Side-chain replacements in a nanobody against an Opitutae CRM domain-containing protein

Target, the CRM domain-containing protein of an Opitutae bacterium: MSYTLTGKDRGRLKSLAKTRPVDLKVGKKGITDNLLSEIRRLIENEPLLKLRLSPDKSLRLEQISELEGKLPVSLIAMVGKTASFLKLDP

Starting nanobody, numbered sequentially along the chain: QVQLVQSGGGLVQAGGSLRLSCAASVRISDDIWIGWYRQAPGKQRELVADIWGESLINYADSGKGRFTISRDNAKNTVYLQMNRLKPEDTAVYYCHAADLSTTRDRAWGQGTQVTVSS

All structures and binding outcomes here were computed predictions, not experimental measurements.

Mutant 1. I57R/Y59S altered CDR2 of the starting design, the first template. I57 had no stable target contact, and Y59 grazed target P90. The modelled complex appeared more stable, and the mutant became the template. R57 found no steady partner, S59 grazed target M1, and binder E54 lost its bonds to target K8 and D9. These contacts did not explain the gain.

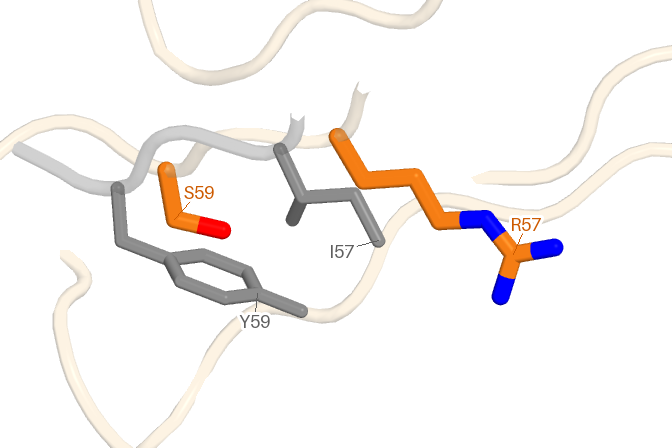
I57R/Y59S, with no target residue near enough to draw; close-ups show old side chains gray, new ones orange and target residues blue. In every panel, a dashed line is a polar contact in that particular model; only those that persist from model to model count as bonds in the text.

Mutant 2. N58Y/L100F/T102G spanned CDR2 and CDR3. N58 packed against target M1 and Y3, and T102 skirted target R20 and P21. L100 lay on target P47 and L48, its backbone hydrogen-bonded to R20. Predicted binding fell sharply, with no reliable docking, and the template stayed. The added rings may have crowded the interface, but no single replacement could be blamed.

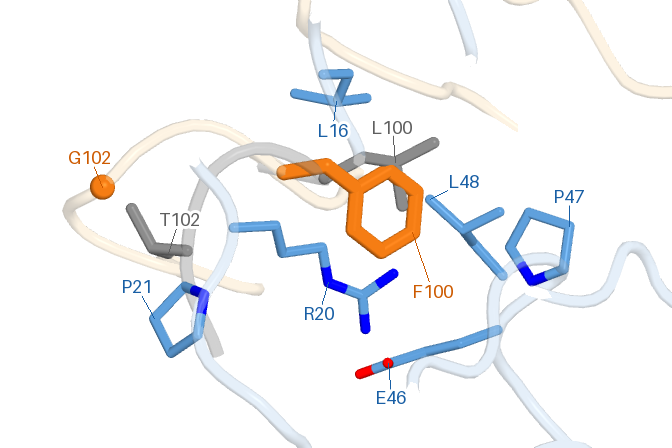
L100F/T102G beside target L16, R20, P21, E46, P47 and L48.

Mutant 3. A98L enlarged a CDR3 residue lying just within reach of target E46. It was predicted to be strongly unfavorable and was discarded. The nanobody could not be placed with confidence, possibly because leucine needed more room than was available beside the target's glutamate.

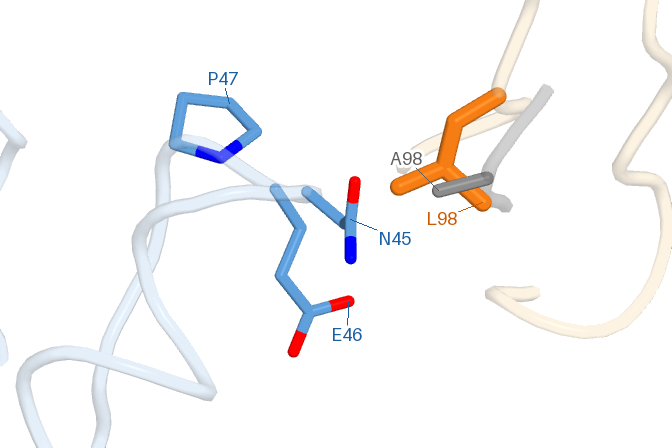
A98L beside target N45, E46 and P47.

Mutant 4. D50W replaced a CDR2 aspartate that packed against and hydrogen-bonded to target Y3. In the model it greatly disfavored complex formation, so D50 was retained. No dependable binding mode emerged. Tryptophan probably both removed a hydrogen-bond acceptor suited to the tyrosine and added too much bulk.

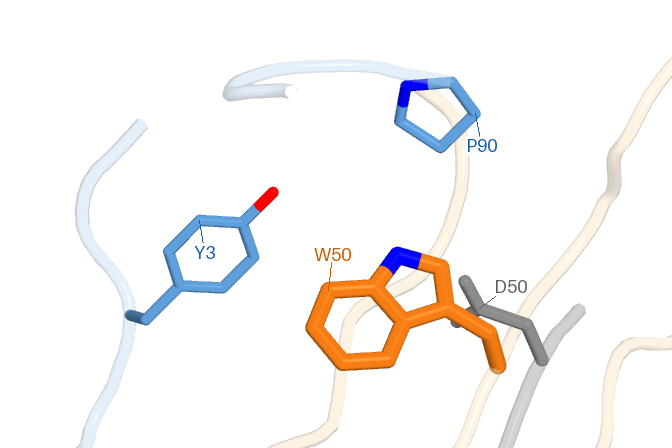
D50W beside target Y3 and P90.

Mutant 5. R57I restored the original isoleucine at a CDR2 position without lasting target contact. This was a predicted gain and gave a new template. I57 also had no steady partner, but binder E54 and S55 regained hydrogen bonds to target D9 and T6, respectively, suggesting an indirect effect on the loop. Only Y59S now differed from the start, so it evidently accounted for the first improvement.

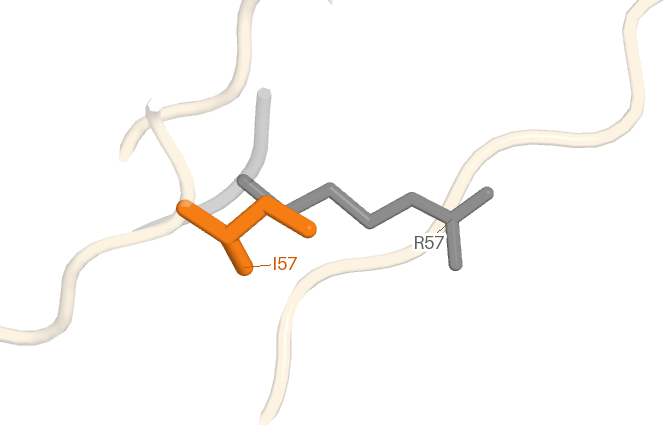
R57I, with no target residue near enough to draw.

Mutant 6. E54L removed a CDR2 glutamate whose backbone hydrogen-bonded to target D9. The variant was expected to bind less well and was dropped. L54 only brushed target K8, the backbone bond disappeared, and neighboring binder S55 lost contact with target L5 and T6. Leucine was probably a poor match for this charged patch.

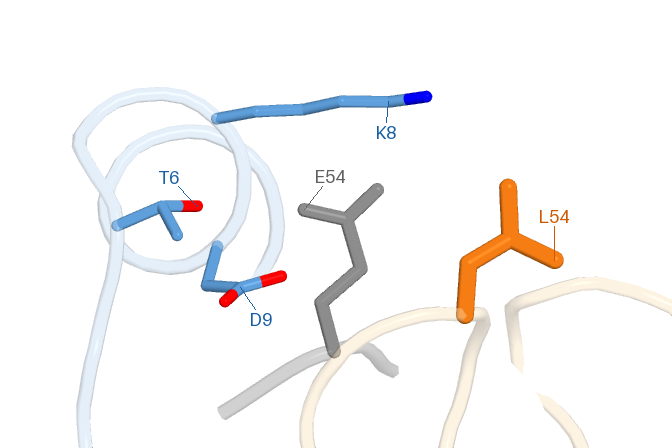
E54L beside target T6, K8 and D9.

Mutant 7. A98G/S101I changed two lightly engaged CDR3 residues, A98 near target E46 and S101 near target L16, R20 and P21. The computed complex appeared far less stable, leaving the template unchanged. Its arrangement was too uncertain to assign contacts. Glycine may have loosened the loop, or isoleucine may have crowded it.

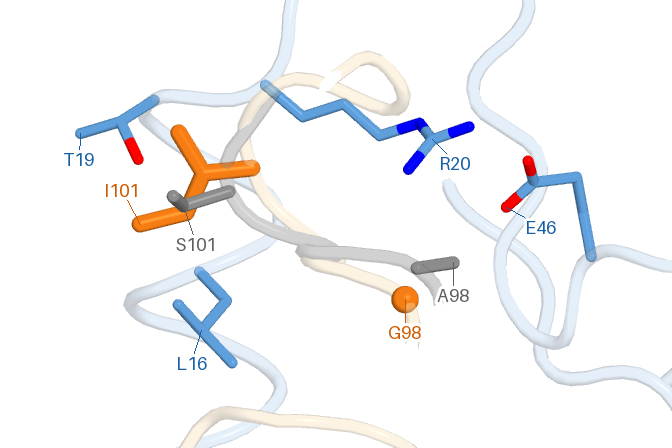
A98G/S101I beside target L16, T19, R20 and E46.

Mutant 8. D31F/G53D/T102Y touched all three CDRs. D31 formed a salt bridge with target R12, G53 grazed target D9, and T102 grazed target R20 and P21. Predicted binding decreased greatly, and the mutant was set aside without a credible docked structure. Loss of the salt bridge and a new negative charge near target D9 were both plausible causes.

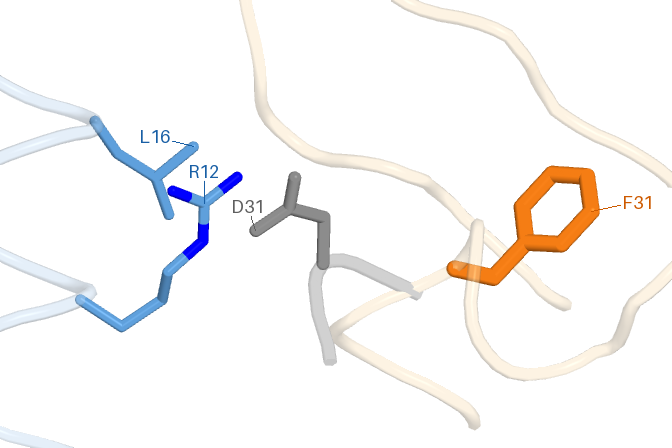
D31F beside target R12 and L16, with the variant overlaid on the template's pose.

Mutant 9. D31E/S55P lengthened the CDR1 partner of target R12 and replaced a CDR2 serine that packed on target L5 and hydrogen-bonded to T6 and D9. The prediction was strongly unfavorable, with no settled orientation, and neither replacement was kept. Since glutamate preserved the charge, its extra length or proline's constraint on the backbone may have been responsible.

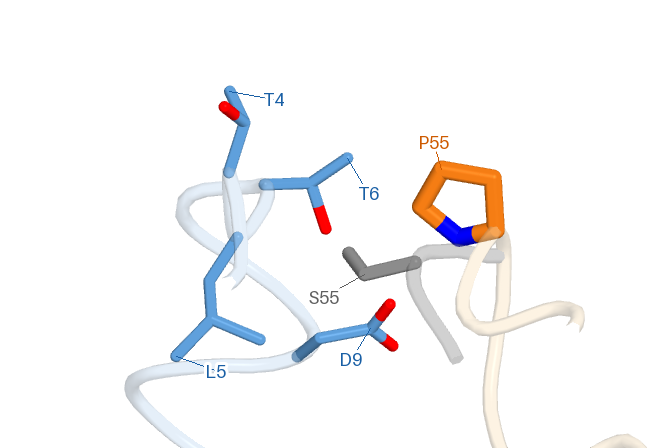
S55P beside target T4, L5, T6 and D9, with the variant overlaid on the template's pose.

Mutant 10. W33F/I57M/S101T included a CDR1 tryptophan resting on target N45, E46 and P47. I57 lacked a steady contact, and S101 lay at the edge of target L16, R20 and P21. The combination was predicted to favor complex formation and became the template. F33 still covered target E46 and P47, M57 just reached target Y3, and T101 resembled the serine in its contacts. Binder Y37 and D50 gained hydrogen bonds to the target's N45 backbone and Y3, respectively. The smaller ring may have allowed closer seating, although its contribution was not isolated.

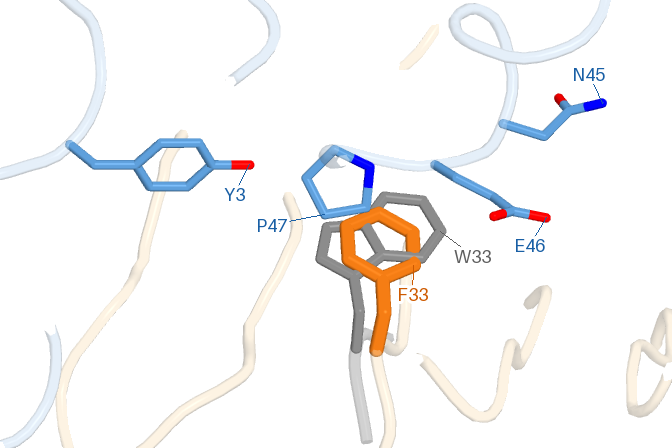
W33F beside target Y3, N45, E46 and P47.

Mutant 11. D31Y replaced only the CDR1 aspartate paired with target R12. It was a large loss for predicted binding and was rejected. Y31 packed against target R12 and L16, but the salt bridge was gone, as were hydrogen bonds from binder Y37 to the target's E44 backbone and from binder W52 to target Y3. Aromatic packing apparently could not substitute for the charge pair.

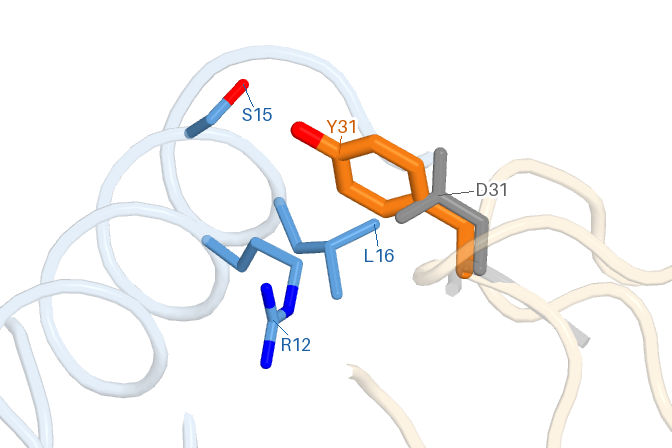
D31Y beside target R12, S15 and L16.

Mutant 12. N58Q/L100Q placed glutamines where N58 packed on target Y3 and where L100 covered target P47 and L48 and bonded to R20 through its backbone. The variant was expected to bind more weakly and was not adopted. Q58 and Q100 formed hydrogen bonds to target Y3 and E46, respectively, but Q100 lost target L48 and R20. The new polar contacts perhaps failed to repay the loss of leucine's hydrophobic fit.

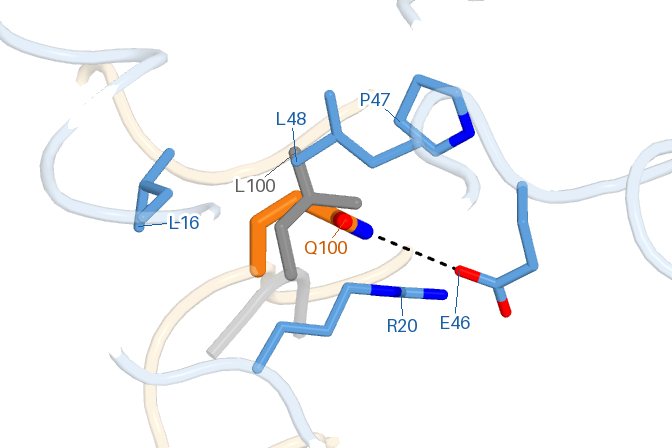
L100Q beside target L16, R20, E46, P47 and L48.

Mutant 13. W52L/T101S shortened two side chains. W52, in CDR2, hydrogen-bonded to target Y3 and packed against Y3, L13, P47, L48 and L86, while T101 grazed target L16, R20 and P21. The modelled complex appeared less stable, so the template stood. S101 kept the same light contacts, whereas L52 merely skimmed target R12 and L13. Leucine was probably too small for the hydrophobic surface that tryptophan had covered.

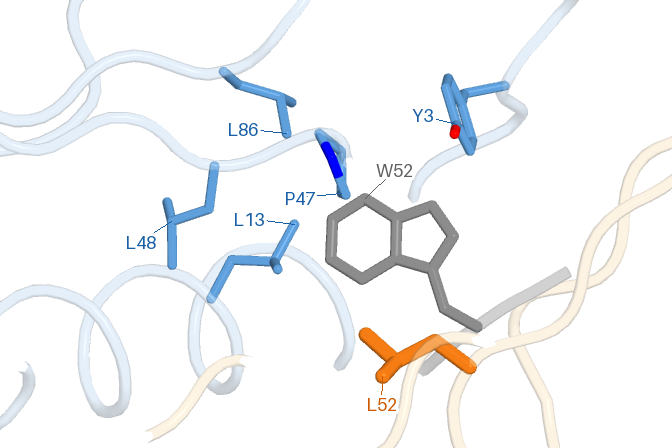
W52L beside target Y3, L13, P47, L48 and L86.

Mutant 14. F33G removed the CDR1 ring lying on target E46 and P47. Predicted binding dropped steeply, and F33 was kept. No trustworthy complex was obtained. Because both tryptophan and phenylalanine had been accommodated, the site seemed to need a broad side chain, though glycine may also have unsettled the loop.

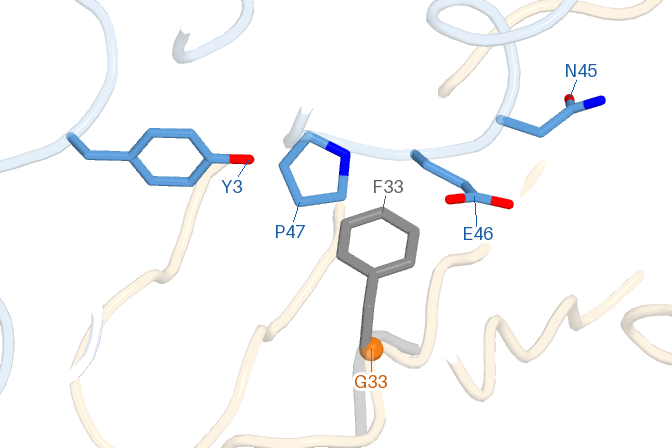
F33G beside target Y3, N45, E46 and P47, with the variant overlaid on the template's pose.

Mutant 15. D30G/S55N replaced a CDR1 aspartate salt-bridged to target R12 and the CDR2 serine hydrogen-bonded to target D9. The prediction was favorable, and the mutant became the template. G30 only grazed target R12, and N55 had no persistent contact. However, binder E54 gained a salt bridge to target R12 and packing on D9, and binder F33 reached target N45. These adjustments may have outweighed the lost bonds.

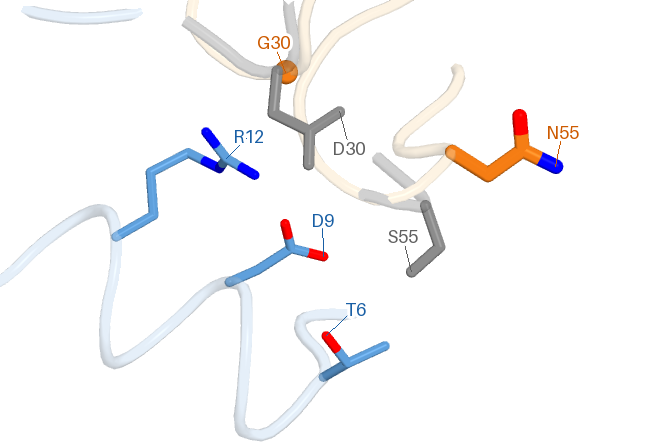
D30G/S55N beside target T6, D9 and R12.

Mutant 16. G30D/F33I/E54D altered CDR1 and CDR2. G30 lay near target R12, and F33 covered target N45, E46 and P47. E54 formed salt bridges with target K8 and R12 and a backbone bond to D9. The combination was predicted to strongly disfavor complex formation, gave no reliable docking and was discarded. D30 had been tolerated earlier, so the missing ring or the shorter reach of D54 seemed likelier causes.

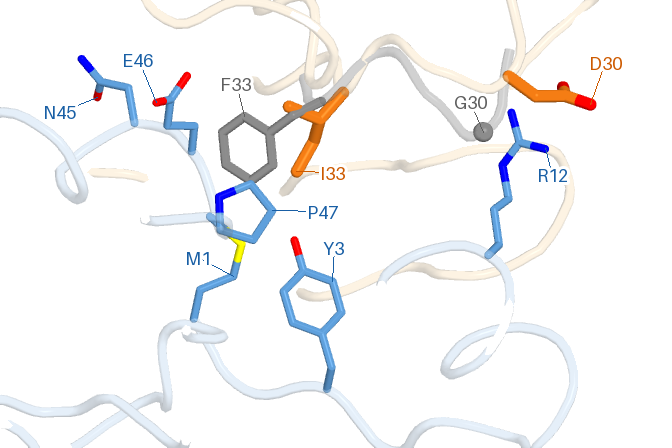
G30D/F33I beside target M1, Y3, R12, N45, E46 and P47.

The best design was mutant 15, carrying D30G/W33F/S55N/I57M/Y59S/S101T relative to the start. It had a confidently modelled interface and was predicted to bind far better than the starting nanobody.

Final sequence: QVQLVQSGGGLVQAGGSLRLSCAASVRISGDIFIGWYRQAPGKQRELVADIWGENLMNSADSGKGRFTISRDNAKNTVYLQMNRLKPEDTAVYYCHAADLTTTRDRAWGQGTQVTVSS

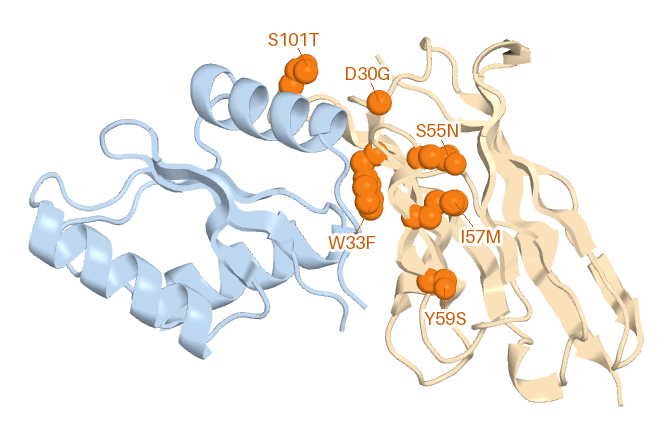
The final complex, with the target pale blue, the binder pale orange and side chains differing from the start as orange spheres.

For this target, the predictions favored acidic binder residues facing its basic patch: D31 against R12, and E54 against K8 and R12. They favored large nonpolar side chains over its hydrophobic surface, with binder W52 on Y3, L13, P47 and L86, binder F33 on N45–P47, and binder L100 on P47 and L48. Compact residues suited binder positions 50, where aspartate bonded to target Y3, and 98, where alanine met target E46. Binder Y37, H96 and R106 also bonded to the target's E44–E46 stretch but were never varied. Binder positions 30, 55, 57, 59 and 101 accepted change. The predictions argued against adding bulk at binder positions 50 and 98, removing the charge at 31 or 54, and stripping the ring from 33. Less certainly, because they came paired with other replacements, a smaller residue at 52 and a polar one at 100 were also disfavored.